# Reading an antibody interface on a Vibrio glycosidase, swap by swap

The target, all or part of a Vibrio glycosidase: MINNKKALILALCSTALWGCQSTGKDVVLEPAAVPADLEAFMMACDNPDHNYREGVSKKFIYVSGAFTDSYWALHDDRLMQYKGNNVYQLVHEEHEGIFDIQFAKAGWTDVYIFENSRYWTPEVPSYMKRGGFAKPSTVEFKEPGKYVWSLKLDENGKEQYGMIAKCS

The starting antibody Fv: VH: EVQLQQSGADLVKPGASVKLSCTASGFDFTDLGMHWVKQRPEQGLEWIGRIYPRIGITKYDPKFQGKATITTDTSSNTAYLQLSSLTSEDTAVYYCASGFPWSPPGMNYWGQGTSVTVSS VL: DIQMTQSPASLSASVGETVTITCRASGNIYDALAWYQQKQGKSPQLLVYSADKLFDGVPSRFSGSGSGTQYSLKINSLQPEDFGSYYCQHNFNNLSTFGGGTKLEIK

Here is the predicted structure of the unmutated complex.
């Protein structure tokens, strides 16, 4: 399916040449082209849990970051749940602020970061890439509150899309 | 790339203390995890402990509790290992090593080692 | 406390042979395991992390495998520069422990 959001945003940013850069909160260089129904699913905070065995990941997946409560640990409070459609989600209360973050499987056997290594803005989907020894992604939460973190893997368990959205 | 430069060799007497240093360059020091590793002559590697400089949290192997103290000075990008109440069992090469807190299974940067000899 | 048992303690092999070194953990370490090489008189160097991920610049003749409590490092077609000592290390549950090491010598 052709992704109209990617084409539209690329056209809006193409005149800037060097991209829509800022000191880390205003810029999305290339949002992912995500089908509209999948994007809506990834933004939803009330998707029902599925058994992990139904998903493509053989290991638990966590949101990990420079959070004051868990400082990079793969902590049970940040264990993502399988939601079907090869989508993993975590709904979690976040503090206002700027945090370095990643998605990580148990043992750090696979680590995923947003393809753009600059600041990433919630509500905008991203292609994902492999992390690990690379510097993690940075996100800013402008408001405290409940957010949903989403990671979509493909049929082979390879990283596709990631997203963070505020819950209503 | 991260580079780790360690202080020079020490010859010390039993019962004394020694403080070894490890200066990091090539990366934001506060983003590292700094580890210390002991290797006695002709022996294997022993993990002593680690500090995360950004938050100041340490962790030690239980066998080094009370023997080793790990600290940092972020203004000089330096980690320290202090060893107290030295005995001949403390004669070893001491390595500093770094990894990232987001990738803790791998320590991918190592210092050259500091030889400590405890002799009467 | 999770203990690492590394075997064998020493191993003699010829250039061109394939060797396997094993580490057994006393409890599940969830693939939080690294392998290091230490050549005589030098600092250790990372080879493998997260059980089976090859560190950048490490030759592809090295490979890691395993899960749960049992892990292996395999070296295909040994080269003269591969002789030295090898260590596994876990970093699970806020502690880190090295295996006892394997000295790989020329036969």
């Amino acid at each position: 399916m052709i992704n109209n959001k990617k084409a539209l945003i690329l056209a809006l940013c193409s005149t800037a040449l060097w991209g829509c850069q800022s000191t880390g909160k205003d810029v999305v260089l290339e949002p992912a082209a995500v089908p509209a129904d999948l994007e809506a699913f990834m933004m939803a905070c009330d998707n029902p849990d599925h058994n992990y065995r139904e998903g493509v990941s053989k290991k638990f997946i966590y949101v990990s970051g420079a959070f004051t409560d868990s400082y990079w640990a793969l902590h049970d409070d940040r264990l993502m749940q399988y939601k079907g459609n090869n989508v993993y989600q975590l709904v979690h209360e976040e503090h206002e602020g700027i945090f370095d973050i990643q998605f990580a499987k148990a043992g750090w056997t696979d680590v995923y970061i947003f393809e753009n290594s600059r600041y990433w803005t919630p509500e905008v989907p991203s292609y994902m890439k492999r992390g690990g020894f690379a510097k993690p992604s940075t996100v800013e939460f402008k408001e405290p509150g409940k957010y949903v973190w989403s990671l979509k893997l493909d049929e082979n368990g390879k990283e596709q899309y990631g997203m963070i959205a505020k819950c209503s | 790339e991260v580079q780790l430069q360690q202080s020079g060799a020490d010859l010390v007497k039993p019962g004394a203390s020694v403080k070894l240093s490890c200066t990091a360059s090539g990366f934001d020091f506060t983003d590292l995890g700094m580890h210390w590793v002991k290797q006695r002559p002709e022996q294997g590697l022993e993990w002593i402990g680690r500090i995360y400089p950004r938050i100041g949290i340490t962790k030690y192997d239980p066998k080094f509790q009370g023997k080793a103290t790990i600290t940092t000075d972020t203004s000089s990008n330096t980690a320290y290992l202090q060893l107290s109440s030295l005995t001949s069992e403390d004669t070893a090469v001491y390595y500093c090593a770094s990894g990232f807190p987001w990738s803790p299974p791998g320590m991918n940067y190592w210092g050259q080692g500091t030889s400590v000899t405890v002799s009467s | 406390d999770i203990q690492m048992t590394q075997s064998p303690a020493s191993l003699s092999a010829s250039v061109g042979e394939t060797v396997t070194i094993t580490c057994r953990a006393s409890g599940n370490i969830y693939d939080a395991l690294a392998w290091y090489q230490q050549k005589q008189g030098k600092s250790p160097q990372l080879l493998v992390y997260s059980a089976d991920k090859l560190f950048d610049g490490v030759p592809s003749r090295f490979s890691g495998s395993g899960s749960g409590t049992q892990y292996s490092l395999k070296i295909n077609s040994l080269q003269p520069e591969d002789f030295g000592s090898y260590y596994c290390q876990h970093n699970f549950n806020n502690l880190s422990t090295f295996g006892g090491g394997t000295k790989l010598e020329i036969k």

The site on the target is mostly loops. It offers aromatic side chains at Tyr71, Trp72, Trp108 and Phe133, positive charges at Lys59 and Lys135, and accessible backbone around Gly107 and Gly132.

Binder residues carry H: for the heavy chain or L: for the light chain, while target residues have no prefix. Numbering runs sequentially along each chain rather than following an antibody scheme. Every structure and effect on binding described here comes from computation, not experiment. Each variant is built on the best design so far, the incumbent, and compared with it.

## 1. H:p.Asp31Thr and H:p.Phe100Leu

Q: Does this variant improve predicted binding to the target?

A: No, it is a large regression, and the starting design remains the incumbent. H:Asp31 in CDR-H1 forms a salt bridge with Lys135, although it also sits near the like charge of Asp100. Neutral threonine gives up both interactions and only grazes Tyr71. In CDR-H3, H:Phe100 rests against Phe133, which leucine hardly reaches. The lost bridge, the lost packing or both could be responsible.

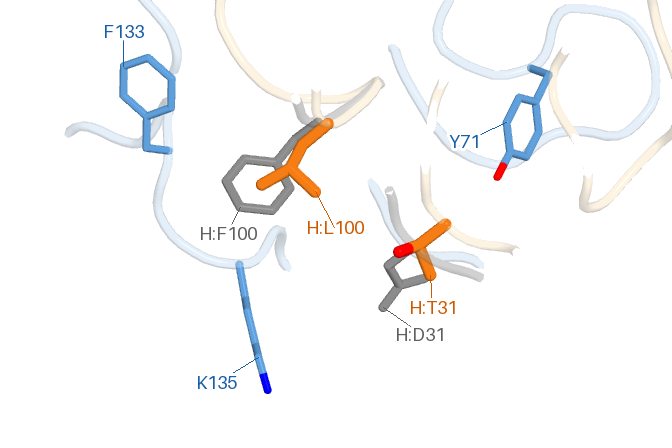
H:p.Asp31Thr and H:p.Phe100Leu, with old side chains in gray, new ones in orange, and target Tyr71, Phe133 and Lys135 in blue. Only one of the repeated predictions is pictured each time, with dashes for its possible hydrogen bonds; the discussion ignores those that don't recur across predictions.

## 2. L:p.Phe55Asp

Q: What is this swap likely to do to binding?

A: The prediction is little change, so the incumbent stays. L:Phe55 in CDR-L2 lies against Phe133, whereas aspartate scarcely meets it. Several other binder residues also touch Phe133, which may make this ring dispensable.

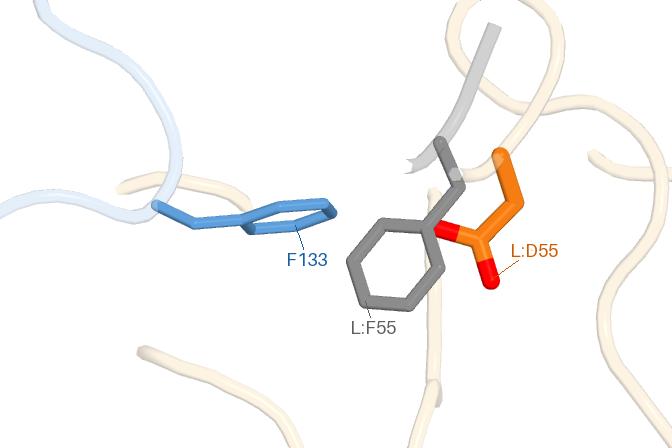
L:p.Phe55Asp beside target Phe133.

## 3. L:p.Asp31Met and L:p.Tyr49Phe

Q: In short, what is the expected effect of this pair?

A: It is expected to diminish binding, and neither swap is kept. L:Asp31 in CDR-L1 makes a salt bridge with Lys59 and leans on Thr109. Methionine touches both but has no charge to offer the lysine. Framework residue L:Tyr49 loses its hydroxyl while its ring stays against Phe133. The missing salt bridge is the likelier cause, though the swaps are not tested separately.

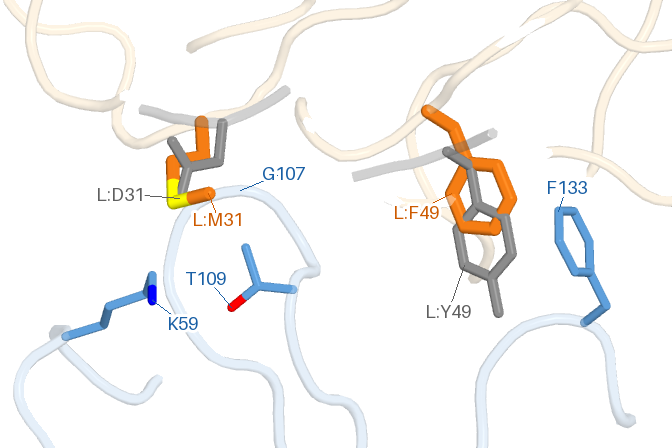
L:p.Asp31Met and L:p.Tyr49Phe with target Lys59, Gly107, Thr109 and Phe133.

## 4. H:p.Ser103Phe

Q: Does this variant lose predicted affinity for the target?

A: No, it gains predicted affinity and becomes the incumbent. H:Ser103 in CDR-H3 only brushes Trp108, Gly132 and Phe133. Phenylalanine settles against all of them and reaches Val111 too. Its large nonpolar ring probably fills a hydrophobic patch that serine leaves open, outweighing the loss of a hydrogen bond from L:Ser50 to the Gly107 backbone.

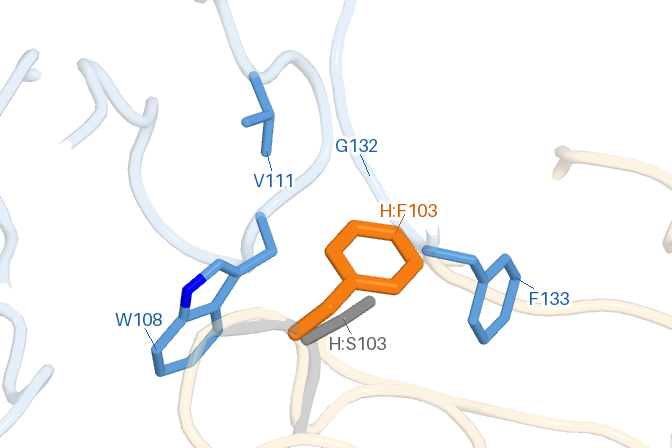
H:p.Ser103Phe among target Trp108, Val111, Gly132 and Phe133.

## 5. H:p.Pro105Gly

Q: Would this variant be preferred over the incumbent for engaging the target?

A: No, the two are predicted to bind about equally, and proline stays. H:Pro105 in CDR-H3 sits against Trp108, while glycine makes no lasting contact with the target. That packing seems to matter little, perhaps because H:Phe103 and H:Pro104 also cover the tryptophan.

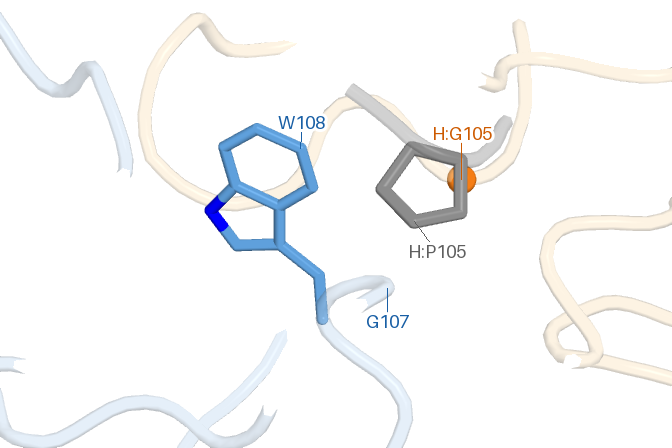
H:p.Pro105Gly near target Gly107 and Trp108.

## 6. H:p.Phe103Glu

Q: Does this swap strengthen modelled binding?

A: No, modelled binding gets weaker, so H:Phe103 is retained. Glutamate keeps the ring's contact with Phe133 but lets go of Trp108, Val111 and Gly132. Nearby, H:Phe100 comes off Phe133, and the H:Trp102 backbone loses its hydrogen bond to Trp108. The light chain gains contacts, including hydrogen bonds to Gly107, but these do not make up the difference. A carboxylate is probably a poor match for this nonpolar patch.

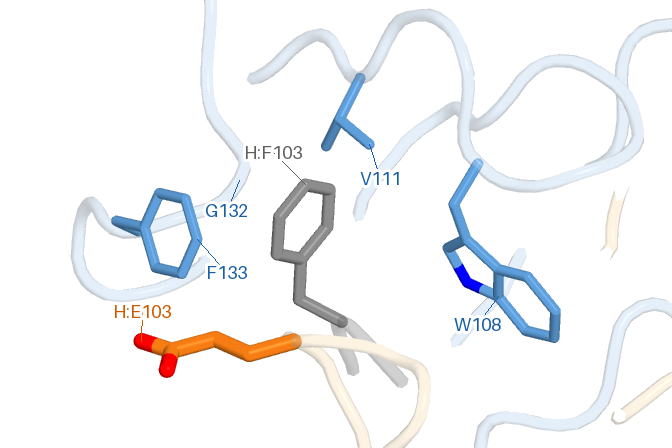
H:p.Phe103Glu with target Trp108, Val111, Gly132 and Phe133.

## 7. H:p.Pro101Ala

Q: Does this variant represent an improvement in predicted binding?

A: Yes, and it takes over as the incumbent. H:Pro101 in CDR-H3 touches Tyr71 and Trp72, while alanine keeps only Tyr71. Elsewhere, H:Trp102 gains packing with Ala134, L:Ser50 regains its bond to Gly107, and L:Lys53 trades a hydrogen bond to Thr109 for packing. H:Trp102 also loses its backbone bond to Trp108, and H:Asn108 leaves Phe133. These mixed changes do not explain the gain, though removing proline's constraint may let the loop settle more comfortably.

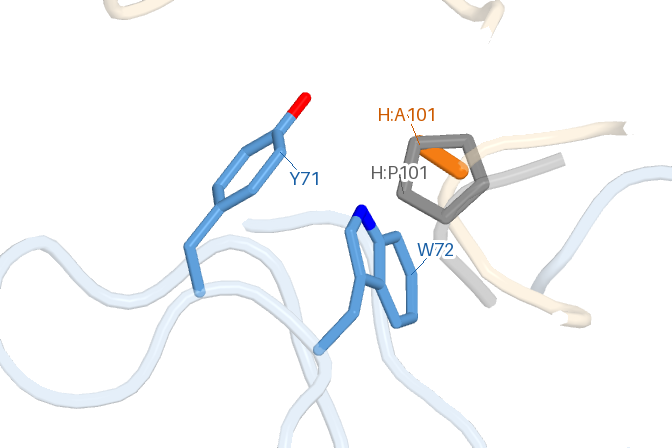
H:p.Pro101Ala beside target Tyr71 and Trp72.

## 8. L:p.Tyr30Phe

Q: How is binding likely to respond to this swap?

A: It is predicted to stay about the same, and tyrosine is kept. L:Tyr30 in CDR-L1 forms a backbone-to-backbone hydrogen bond with Gly107, and so does phenylalanine. The hydroxyl takes no part in that bond, which probably explains why removing it matters so little.

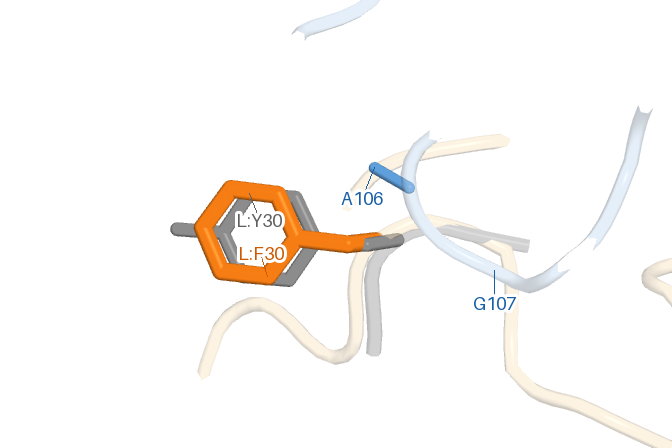
L:p.Tyr30Phe near target Ala106 and Gly107.

## 9. L:p.Asp31Pro

Q: Briefly, what effect on binding should we expect here?

A: Binding is expected to diminish sharply, and the incumbent holds. L:Asp31 pairs with Lys59, but the proline variant cannot be placed reliably on the target, so its contacts are unknown. Proline cannot form a salt bridge, and its ring may also distort CDR-L1. As with methionine earlier, losing the acid accompanies a poorer prediction.

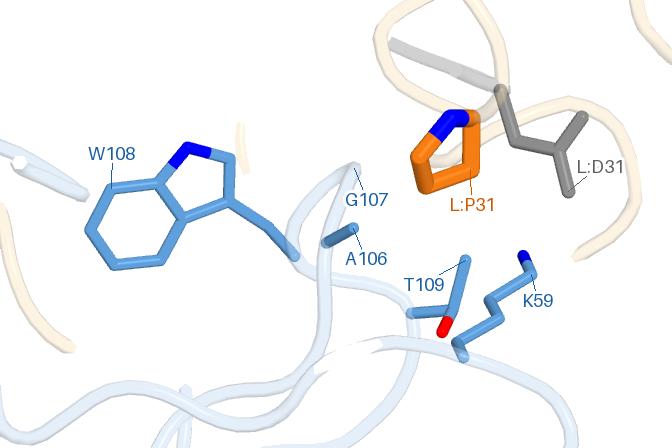
L:p.Asp31Pro laid onto the earlier design's pose, with target Lys59 and Ala106 through Thr109.

## 10. H:p.Gly33Ser and H:p.Phe103Asn

Q: Does this variant lose computed affinity?

A: Yes, computed affinity falls, and both swaps are dropped. Neither H:Gly33 in CDR-H1 nor its serine replacement holds a steady contact with the target. H:Asn103 touches Gly132 and hydrogen-bonds to its backbone, but gives up the ring's packing with Trp108, Val111 and Phe133. Contacts return elsewhere, to Trp72, Trp108 and Thr109, without rescuing the variant. Lost hydrophobic packing is a plausible cause, although serine could have an indirect effect.

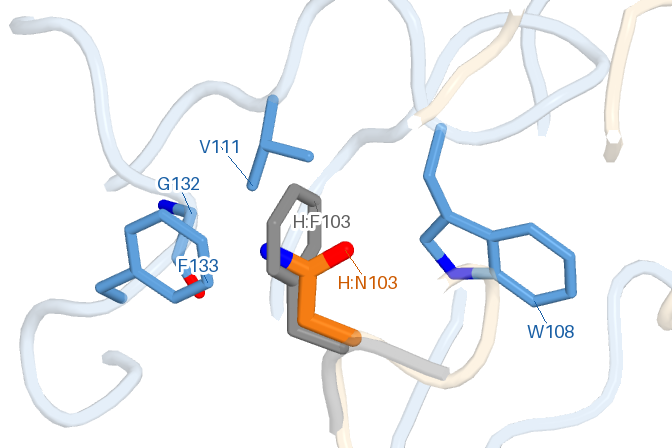
H:p.Phe103Asn with target Trp108, Val111, Gly132 and Phe133.

## 11. H:p.Pro104Met

Q: Would this variant be favored over the incumbent?

A: No, the incumbent is predicted to bind far better and stays. H:Pro104 in CDR-H3 rests on Trp108, whereas methionine finds no stable contact. The binder shifts on the target, and H:Ala101 loses touch with Tyr71. Methionine is also nonpolar, so proline's contribution probably lies in its compact shape and its hold on the loop backbone.

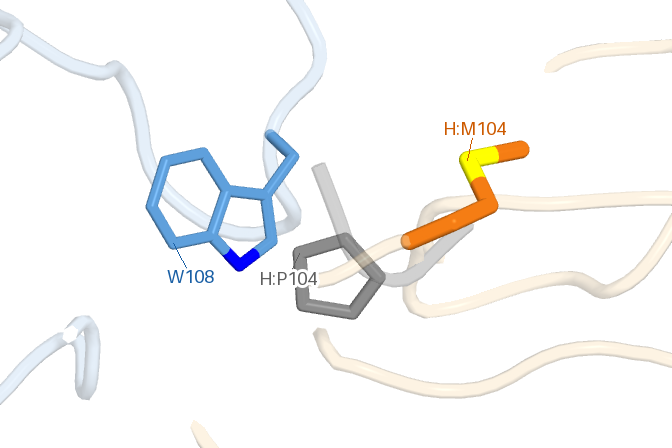
H:p.Pro104Met beside target Trp108.

## 12. H:p.Phe100Pro and L:p.Asn91Phe

Q: Do these swaps strengthen modelled binding?

A: Yes, modelled binding strengthens, and both enter the new incumbent. H:Pro100 preserves the packing that phenylalanine makes with Phe133. In CDR-L3, L:Asn91 has no steady target contact, and its replacement just skims Trp108.

Around them, H:Trp102 gains packing with Gln102 and L:Ala32 with Trp108. H:Ala101 leaves Tyr71, and L:Lys53 switches from packing against Thr109 to bonding with its backbone. The benefit may come from this resettling of neighbors, but neither swap can take the credit alone.

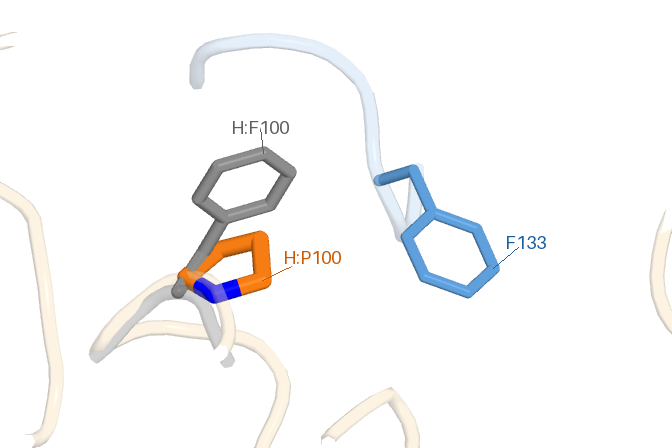
H:p.Phe100Pro beside target Phe133.

## 13. H:p.Phe103Gln and H:p.Pro105Tyr

Q: Is this variant an improvement in predicted binding?

A: No, it is a large regression, and the incumbent stands. Glutamine holds Phe133 but loses Trp108, Val111 and Gly132. Tyrosine keeps proline's contact with Trp108 and adds Gly107. The heavy chain picks up contacts with Tyr71 and Trp72, while L:Tyr30 loses its bond to Gly107 and L:Ala32 comes off Trp108. The result fits the other polar replacements of H:Phe103, though the bulky tyrosine may also disturb CDR-L1.

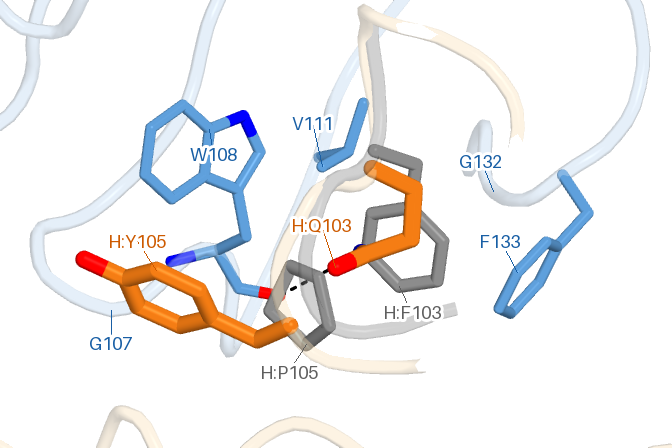
H:p.Phe103Gln and H:p.Pro105Tyr with target Gly107, Trp108, Val111, Gly132 and Phe133.

## 14. H:p.Tyr52Pro

Q: What is this swap likely to mean for binding?

A: It is predicted to diminish binding greatly, so tyrosine stays. H:Tyr52 in CDR-H2 lies against Tyr71, which proline hardly reaches. H:Ala101 regains Tyr71 and H:Asp31 is no longer close to Asp100, but H:Trp102 loses its packing with Gln102, as does L:Ala32 with Trp108. The cost may reflect the missing aromatic contact, backbone strain from proline, or both.

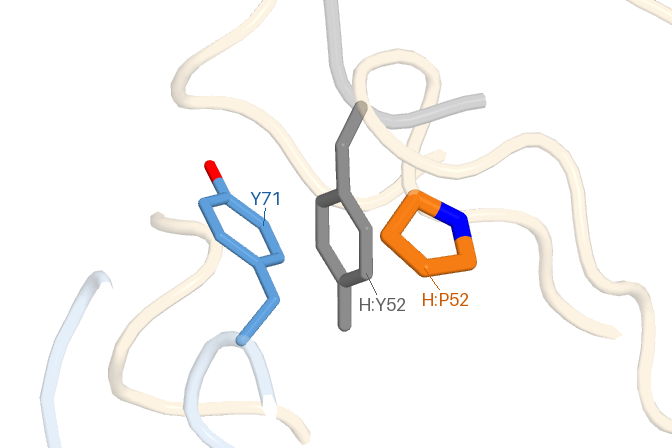
H:p.Tyr52Pro beside target Tyr71.

## The final design

The best design overall is variant 12: VH: EVQLQQSGADLVKPGASVKLSCTASGFDFTDLGMHWVKQRPEQGLEWIGRIYPRIGITKYDPKFQGKATITTDTSSNTAYLQLSSLTSEDTAVYYCASGPAWFPPGMNYWGQGTSVTVSS VL: DIQMTQSPASLSASVGETVTITCRASGNIYDALAWYQQKQGKSPQLLVYSADKLFDGVPSRFSGSGSGTQYSLKINSLQPEDFGSYYCQHFFNNLSTFGGGTKLEIK

It carries H:p.Phe100Pro, H:p.Pro101Ala, H:p.Ser103Phe and L:p.Asn91Phe. It is predicted to bind far better than the starting Fv, and its interface is modelled with confidence.

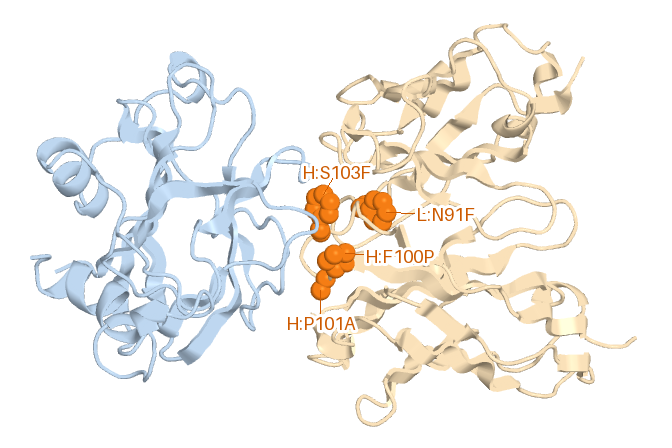
The final complex, with the target in pale blue, the binder in pale orange, and side chains that differ from the start as orange spheres.

## What this target wants from a binder

The predictions favor a nonpolar CDR-H3 fitted closely around Trp108 and Phe133. The clearest preferences are an aromatic ring at H:Phe103, a compact, rigid H:Pro104, and a small H:Ala101 in place of proline. H:Pro100 and L:Phe91 are supported only as a pair. H:Trp102 is never swapped, but its extensive packing and its hydrogen bonds to the Gly132 and Ala134 backbone suggest an anchor.

Around that loop, the predictions favor aromatic H:Tyr52 against Tyr71 and acids facing the lysines: L:Asp31 for Lys59 and H:Asp31 for Lys135. The case for the acids is less direct, since it rests on paired swaps and a proline. L:Phe55 and H:Pro105 each tolerate the single swap tested, and L:Tyr30 can spare its hydroxyl.

The predictions argue against polar or charged replacements for H:Phe103, flexible methionine in place of H:Pro104, and proline in place of H:Tyr52 or L:Asp31.